Shaping a nanobody against a YCII-related protein

The surface this nanobody covers combines nonpolar side chains from helices and strands with neighbouring loops, one rich in glycine and another carrying a tryptophan. It belongs to a YCII-related domain-containing protein from Acidobacteriaceae. The structures and binding effects described here come from a prediction model, so they are plausible estimates and not measurements.

Target sequence: MPPTRPRAENIPRNLKPYFIALFRAGERWNQTEGAEDLPAQQLTFLRTQFEAGVYRAAGPITDGGPISAMAIIEADSLEAAKSVAAQDPAVVAARLVVEVHTALLPALDAVRAEY

Starting nanobody: EVQLQASGGGLVQAGGSLRLSCAASGRTFIVPRMAWFRQAPGKEREFVTAIGLGDGSTSYTDSVKGRFTISRDNAKNTVYLEMNSLKPEDTAVYYCATEAYDLGKPVPFFPSWNYWGQGTQVTVSS

Numbering runs sequentially along each chain and follows no antibody scheme. Every mutation is made in the binder, on the best design so far, called the incumbent.

What happens when isoleucine 30 to leucine in CDR1 joins glycine 52 to arginine and glycine 54 to phenylalanine in CDR2? Computed binding goes down. Originally, Ile30 rests against target Thr62, and the glycines graze the target loop around Gly64. The variant cannot be placed reliably. Added bulk may crowd that loop, but no single mutation can be blamed.

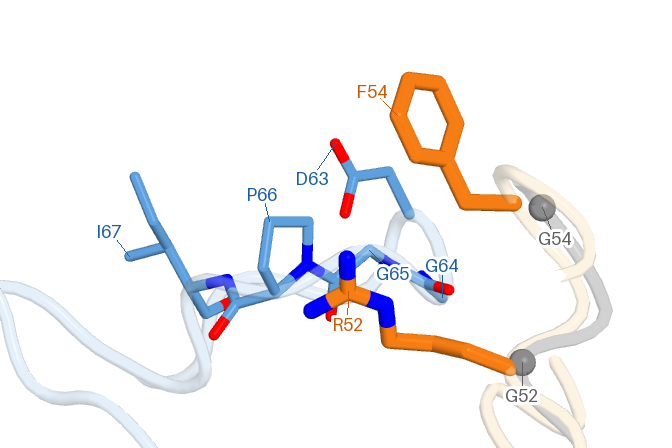
Glycine 54 to phenylalanine and glycine 52 to arginine, overlaid on the earlier pose near target Asp63 to Ile67, with old side chains gray, new ones orange and target residues blue. Here and below, any dashes link polar atoms that lie close in one sampled model; the text counts only contacts that most of the models share.

How does phenylalanine 110 to glycine in CDR3 fare? It scores below the incumbent. The ring lies among target Leu38, Pro39, Gln42, Ala90 and Leu96, whereas glycine only brushes Gln42. Removing the side chain probably leaves this largely nonpolar patch uncovered.

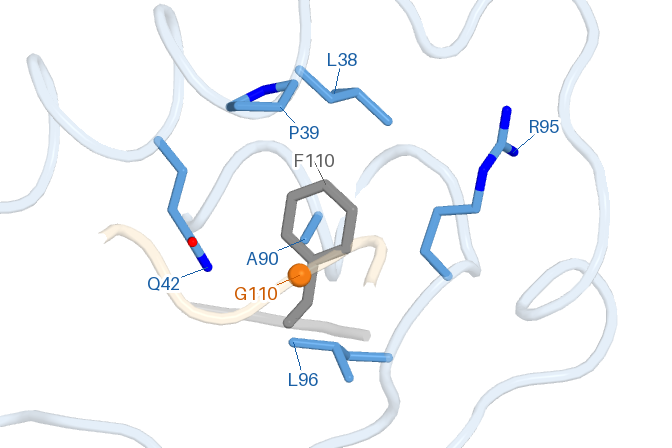
Phenylalanine 110 to glycine, with target Leu38, Pro39, Gln42, Ala90 and Leu96.

What does phenylalanine 109 to tyrosine in CDR3 do? Computed binding stays about level. Phe109 occupies a target pocket formed by Phe23, Gln42, Leu46, Ala58, Gly59 and Ala69, and its backbone hydrogen-bonds to Gln42. Tyrosine keeps Leu46, Ala58 and Gly59 and adds Leu43 but loses the rest. Binder Val107 now meets target Pro60, perhaps compensating.

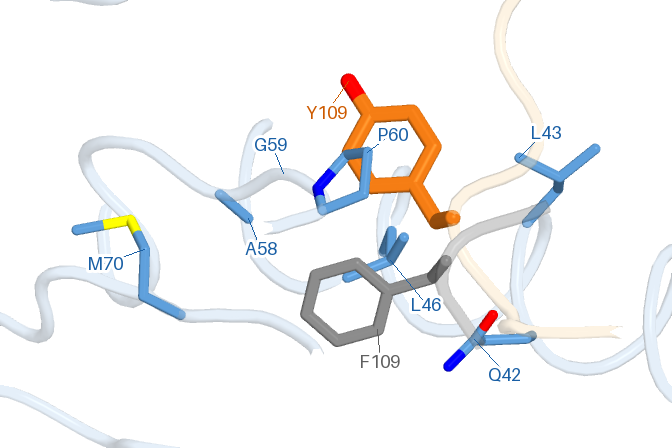
Phenylalanine 109 to tyrosine, with target Gln42, Leu43, Leu46, Ala58 and Gly59.

Does arginine 33 to valine in CDR1 matter? The variant scores about even with the incumbent. Arginine's hydrogen bond to the backbone of target Gly65 disappears, and valine finds no lasting partner. That bond seems dispensable, or is offset by new CDR3 contacts with target Leu43 and Pro60.

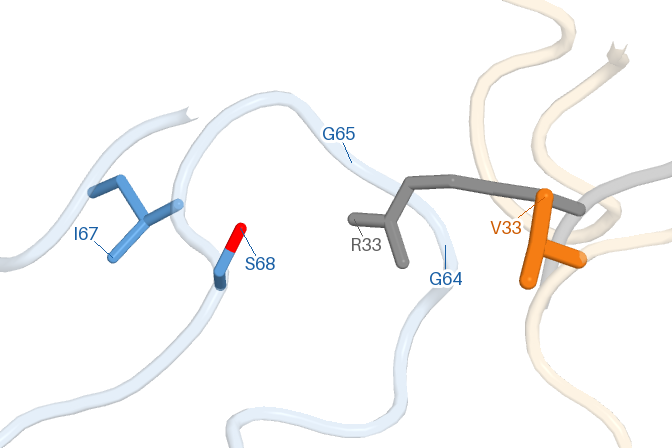
Arginine 33 to valine, with target Gly64, Gly65, Ile67 and Ser68.

And threonine 28 to asparagine, also in CDR1? Computed binding hardly moves. Neither residue holds a contact with the target, as suits a swap of small polar side chains outside the interface.

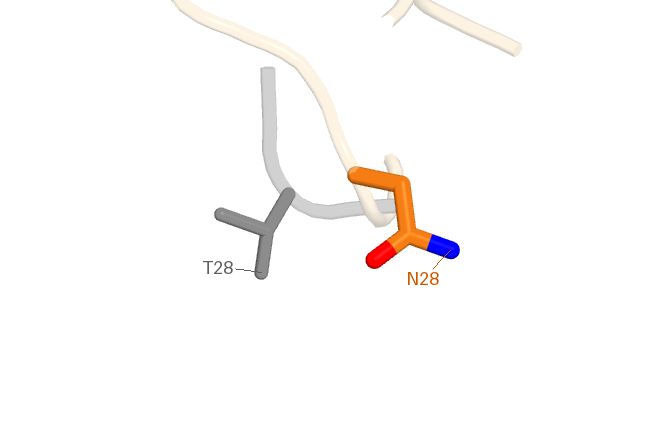
Threonine 28 to asparagine, with the old binder overlaid on the new pose and no target residue near enough to draw.

What comes of proline 32 to valine in CDR1, glycine 52 to arginine, and asparagine 114 to aspartate in CDR3? Computed binding goes up, and this variant becomes the incumbent. Val32 keeps proline's contact with target Thr62 and adds Gly64. Arg52 lies along target Gly64, Gly65 and Pro66, where glycines leave the backbone accessible to a long side chain. Position 114 stays clear of the target, and binder Arg33 trades its Gly65 bond for contact with target Trp29. Better loop coverage may explain the gain, though the credit is shared. Arg52 is evidently tolerable in this company.

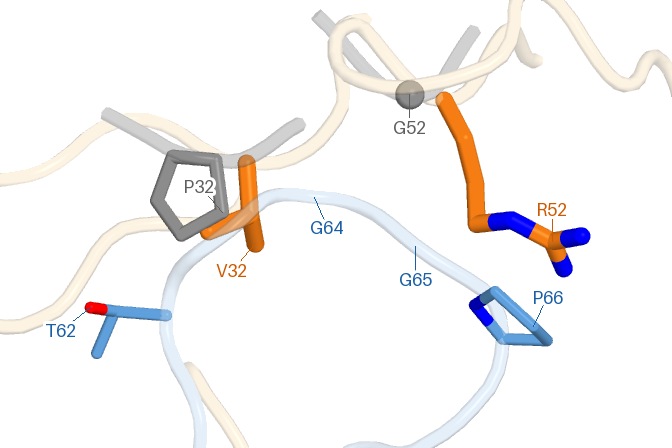
Proline 32 to valine and glycine 52 to arginine, with target Thr62, Gly64, Gly65 and Pro66.

Where does tyrosine 101 to tryptophan in CDR3 lead? It scores above the incumbent and is carried forward. The larger ring keeps target Pro60 and Thr62 and also reaches Ser68, plausibly covering this surface more fully. Binder Arg52 now hydrogen-bonds to the target Gly65 backbone, and the Phe109 backbone to target Ser68, so the benefit may be partly indirect.

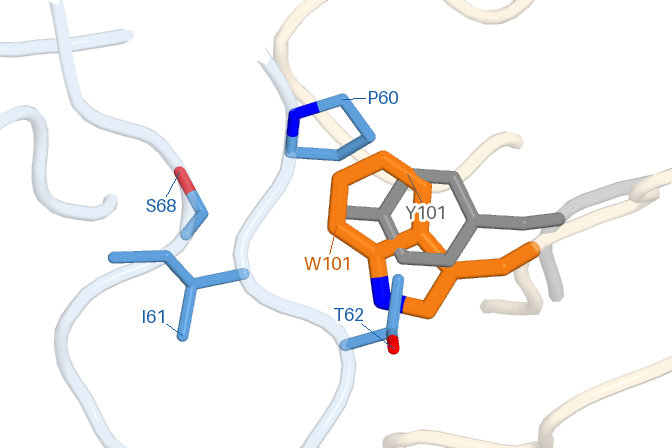
Tyrosine 101 to tryptophan, with target Pro60, Ile61, Thr62 and Ser68.

What about isoleucine 30 to leucine, arginine 52 to leucine and tryptophan 101 to aspartate? Computed binding drops sharply, and the model finds no dependable arrangement for the complex. All three original residues engage the target stretch from Pro60 to Ser68. Leucine's side chain cannot reproduce arginine's hydrogen bond, and aspartate puts a small charged group where a broad ring lay. Either could hurt, as could Leu30, present in both variants so far with uncertain poses.

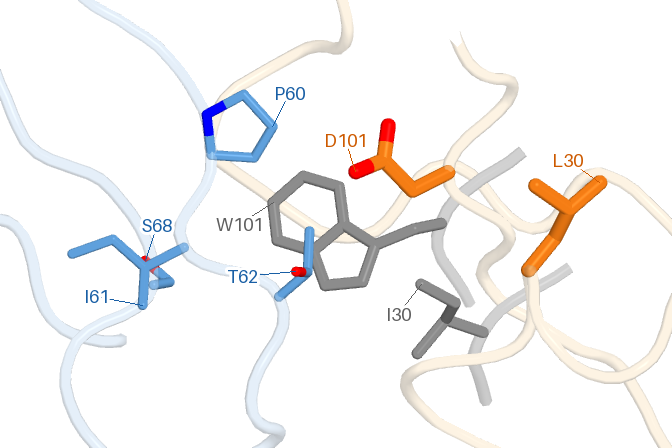
Tryptophan 101 to aspartate and isoleucine 30 to leucine, with target Pro60, Ile61, Thr62 and Ser68.

How do tryptophan 101 to valine, phenylalanine 109 to methionine and proline 111 to glutamate, all in CDR3, compare? Together they score far below the incumbent. Val101 keeps target Pro60 and Thr62 but misses Ser68. Met109 retains most pocket contacts but loses the Ser68 bond. Glu111 lacks proline's backbone hydrogen bond to target Arg95, and binder Glu99 loses its salt bridge to that arginine. Shrinking two aromatic residues while disturbing these polar links probably adds up.

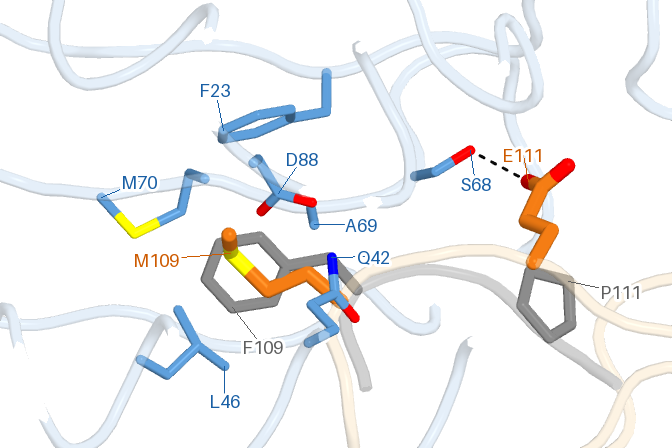
Phenylalanine 109 to methionine and proline 111 to glutamate, with target Phe23, Gln42, Leu46, Ser68 and Ala69.

What follows from glutamate 99 to tryptophan, proline 108 to histidine and phenylalanine 110 to valine, again in CDR3? Computed binding is essentially unchanged. Trp99 gives up the salt bridge with target Arg95 and rests on Ser68, while His108 keeps target Pro39 and adds Leu43. Val110 loses target Arg95 and Leu96 but, unlike glycine, still covers Leu38, Pro39, Gln42 and Ala90. Gains and losses may cancel.

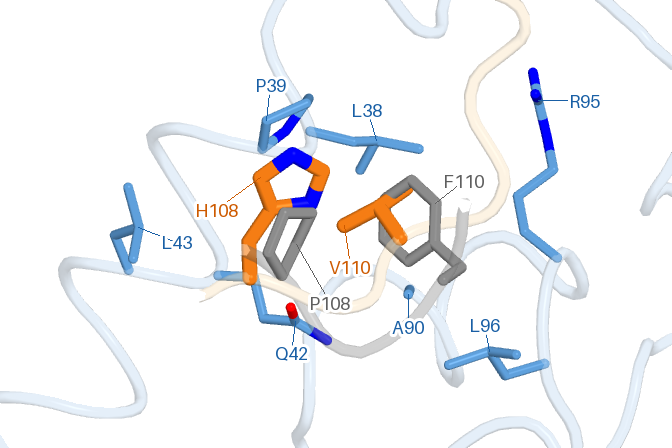
Phenylalanine 110 to valine and proline 108 to histidine, with target Leu38, Pro39, Gln42, Leu43 and Ala90.

What is the effect of serine 59 to glycine in CDR2? Computed binding falls steeply. Serine makes only glancing contact with target Trp29, and glycine makes no stable one. Binder Arg52 also loses its hydrogen bond, and Trp116 leaves target Thr32. These changes hardly explain so large a fall; glycine may loosen the binder's local structure.

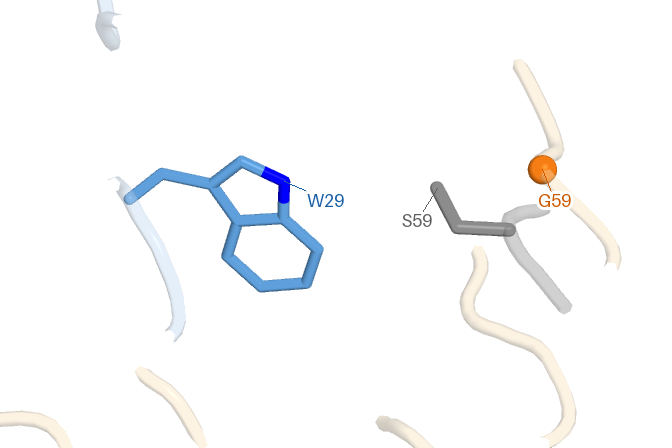
Serine 59 to glycine, with target Trp29.

How does phenylalanine 109 to tyrosine do in the current incumbent? It scores below it. Tyrosine stays in the pocket and adds target Pro60, but loses Phe23 and the backbone bond to Ser68. The salt bridge from binder Glu99 also goes. The extra hydroxyl may shift the ring and unsettle links that the starting design lacked.

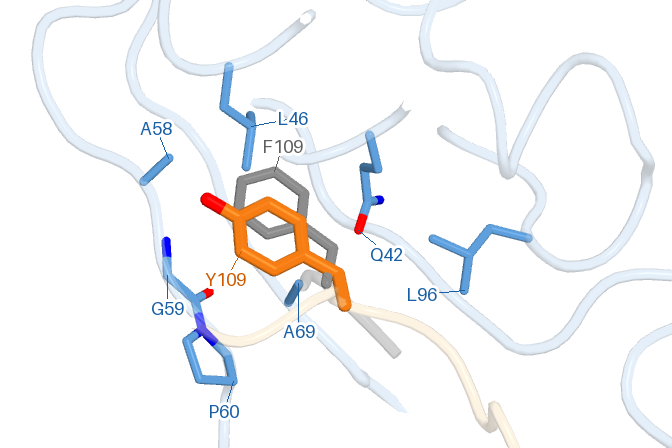
Phenylalanine 109 to tyrosine, with target Gln42, Leu46, Ala58, Gly59, Pro60 and Ala69.

What does proline 111 to glycine bring on its own? Computed binding rises, making this the new incumbent. Glycine keeps the backbone hydrogen bond to target Arg95, which needs no side chain. Elsewhere, binder Arg52 exchanges its hydrogen bond for broader loop contact, and Trp101 leaves target Ser68. The contacts offer no clear cause, but a freer backbone may let CDR3 settle with less strain.

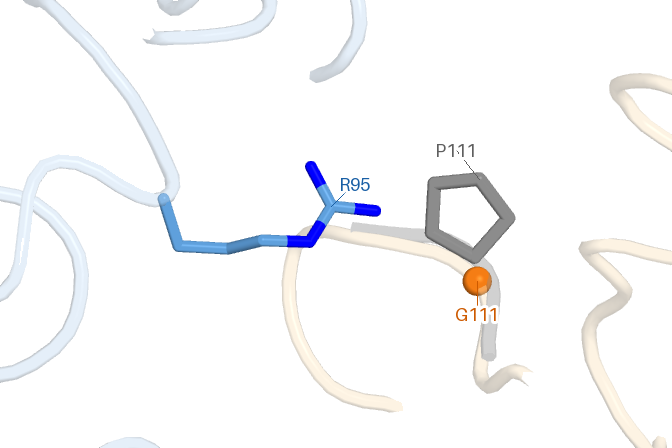
Proline 111 to glycine, with target Arg95.

Does serine 59 to aspartate change anything? The variant scores roughly the same as the incumbent. Both residues now lie against target Trp29, and the other contacts hold. Given the glycine result, having a side chain here seems to matter more than its charge.

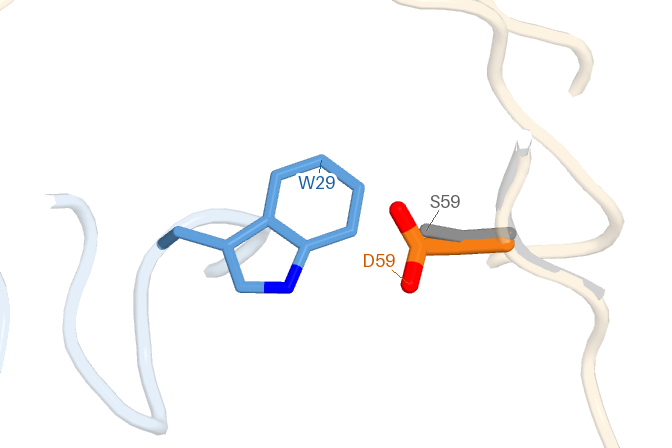
Serine 59 to aspartate, with target Trp29.

What results from arginine 33 to tyrosine, aspartate 55 to leucine in CDR2, and tryptophan 113 to histidine in CDR3? Computed binding goes far down, and the pose becomes unreliable. In the incumbent, Arg33 touches target Trp29, and Asp55 skims target Gly64 to Pro66. Trp113 hydrogen-bonds to the target Trp29 backbone and lies against Trp29, Asn30 and Thr32. Histidine may be too small for that role, though its effect is not isolated.

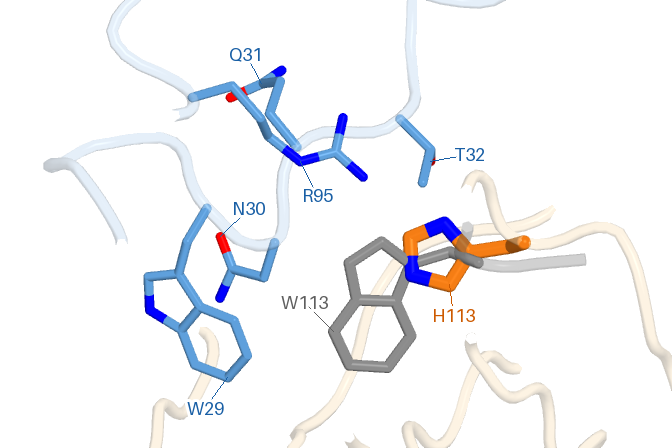
Tryptophan 113 to histidine, with target Trp29, Asn30, Gln31, Thr32 and Arg95.

And phenylalanine 109 to tyrosine with Gly111 in place? This scores far below the incumbent. Tyrosine gains a hydrogen bond to target Asp88 but keeps only Leu46 of the pocket contacts and loses both backbone bonds. Salt bridges to target Glu33 and Arg95 vanish too. The hydroxyl apparently draws the ring out of position, and the same mutation grows costlier in each improved background.

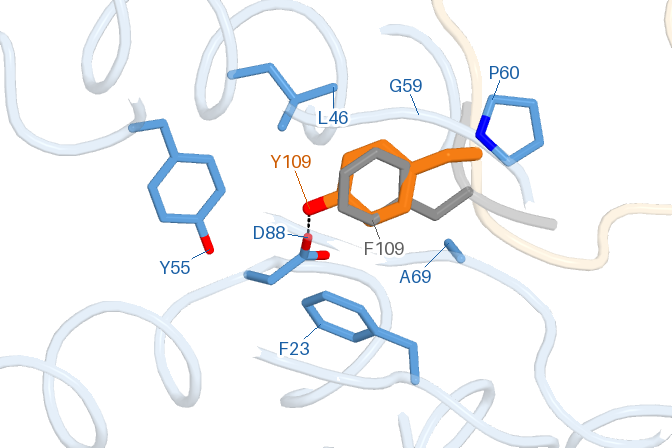
Phenylalanine 109 to tyrosine, with target Phe23, Leu46, Gly59, Ala69 and Asp88.

The best design overall carries Val32, Arg52, Trp101, Gly111 and Asp114. Its computed binding is far above that of the starting nanobody, and its interface is modelled with confidence.

Final nanobody: EVQLQASGGGLVQAGGSLRLSCAASGRTFIVVRMAWFRQAPGKEREFVTAIRLGDGSTSYTDSVKGRFTISRDNAKNTVYLEMNSLKPEDTAVYYCATEAWDLGKPVPFFGSWDYWGQGTQVTVSS

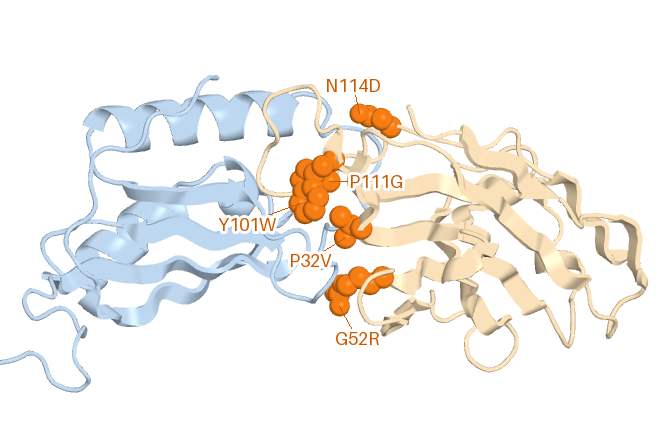
The whole final complex, with the target pale blue, the binder pale orange and side chains that differ from the start as orange spheres.

For this target, the predictions favor a binder anchored by CDR3. They favor phenylalanine at 109 for the target's Phe23 and Leu46 pocket, a nonpolar side chain at 110 over target Leu38, Pro39 and Ala90, tryptophan at 101 against target Pro60 and Thr62, and glycine at 111 with its backbone bonded to target Arg95. With less direct evidence, they support Trp113 beside target Trp29, and Ile30, Val32 and Arg52 along the target loop from Thr62 to Pro66. Position 59 accepts serine or aspartate. They argue against tyrosine at 109, glycine at 59 or 110, and combinations that shrink the aromatic residues at 101, 109 or 113.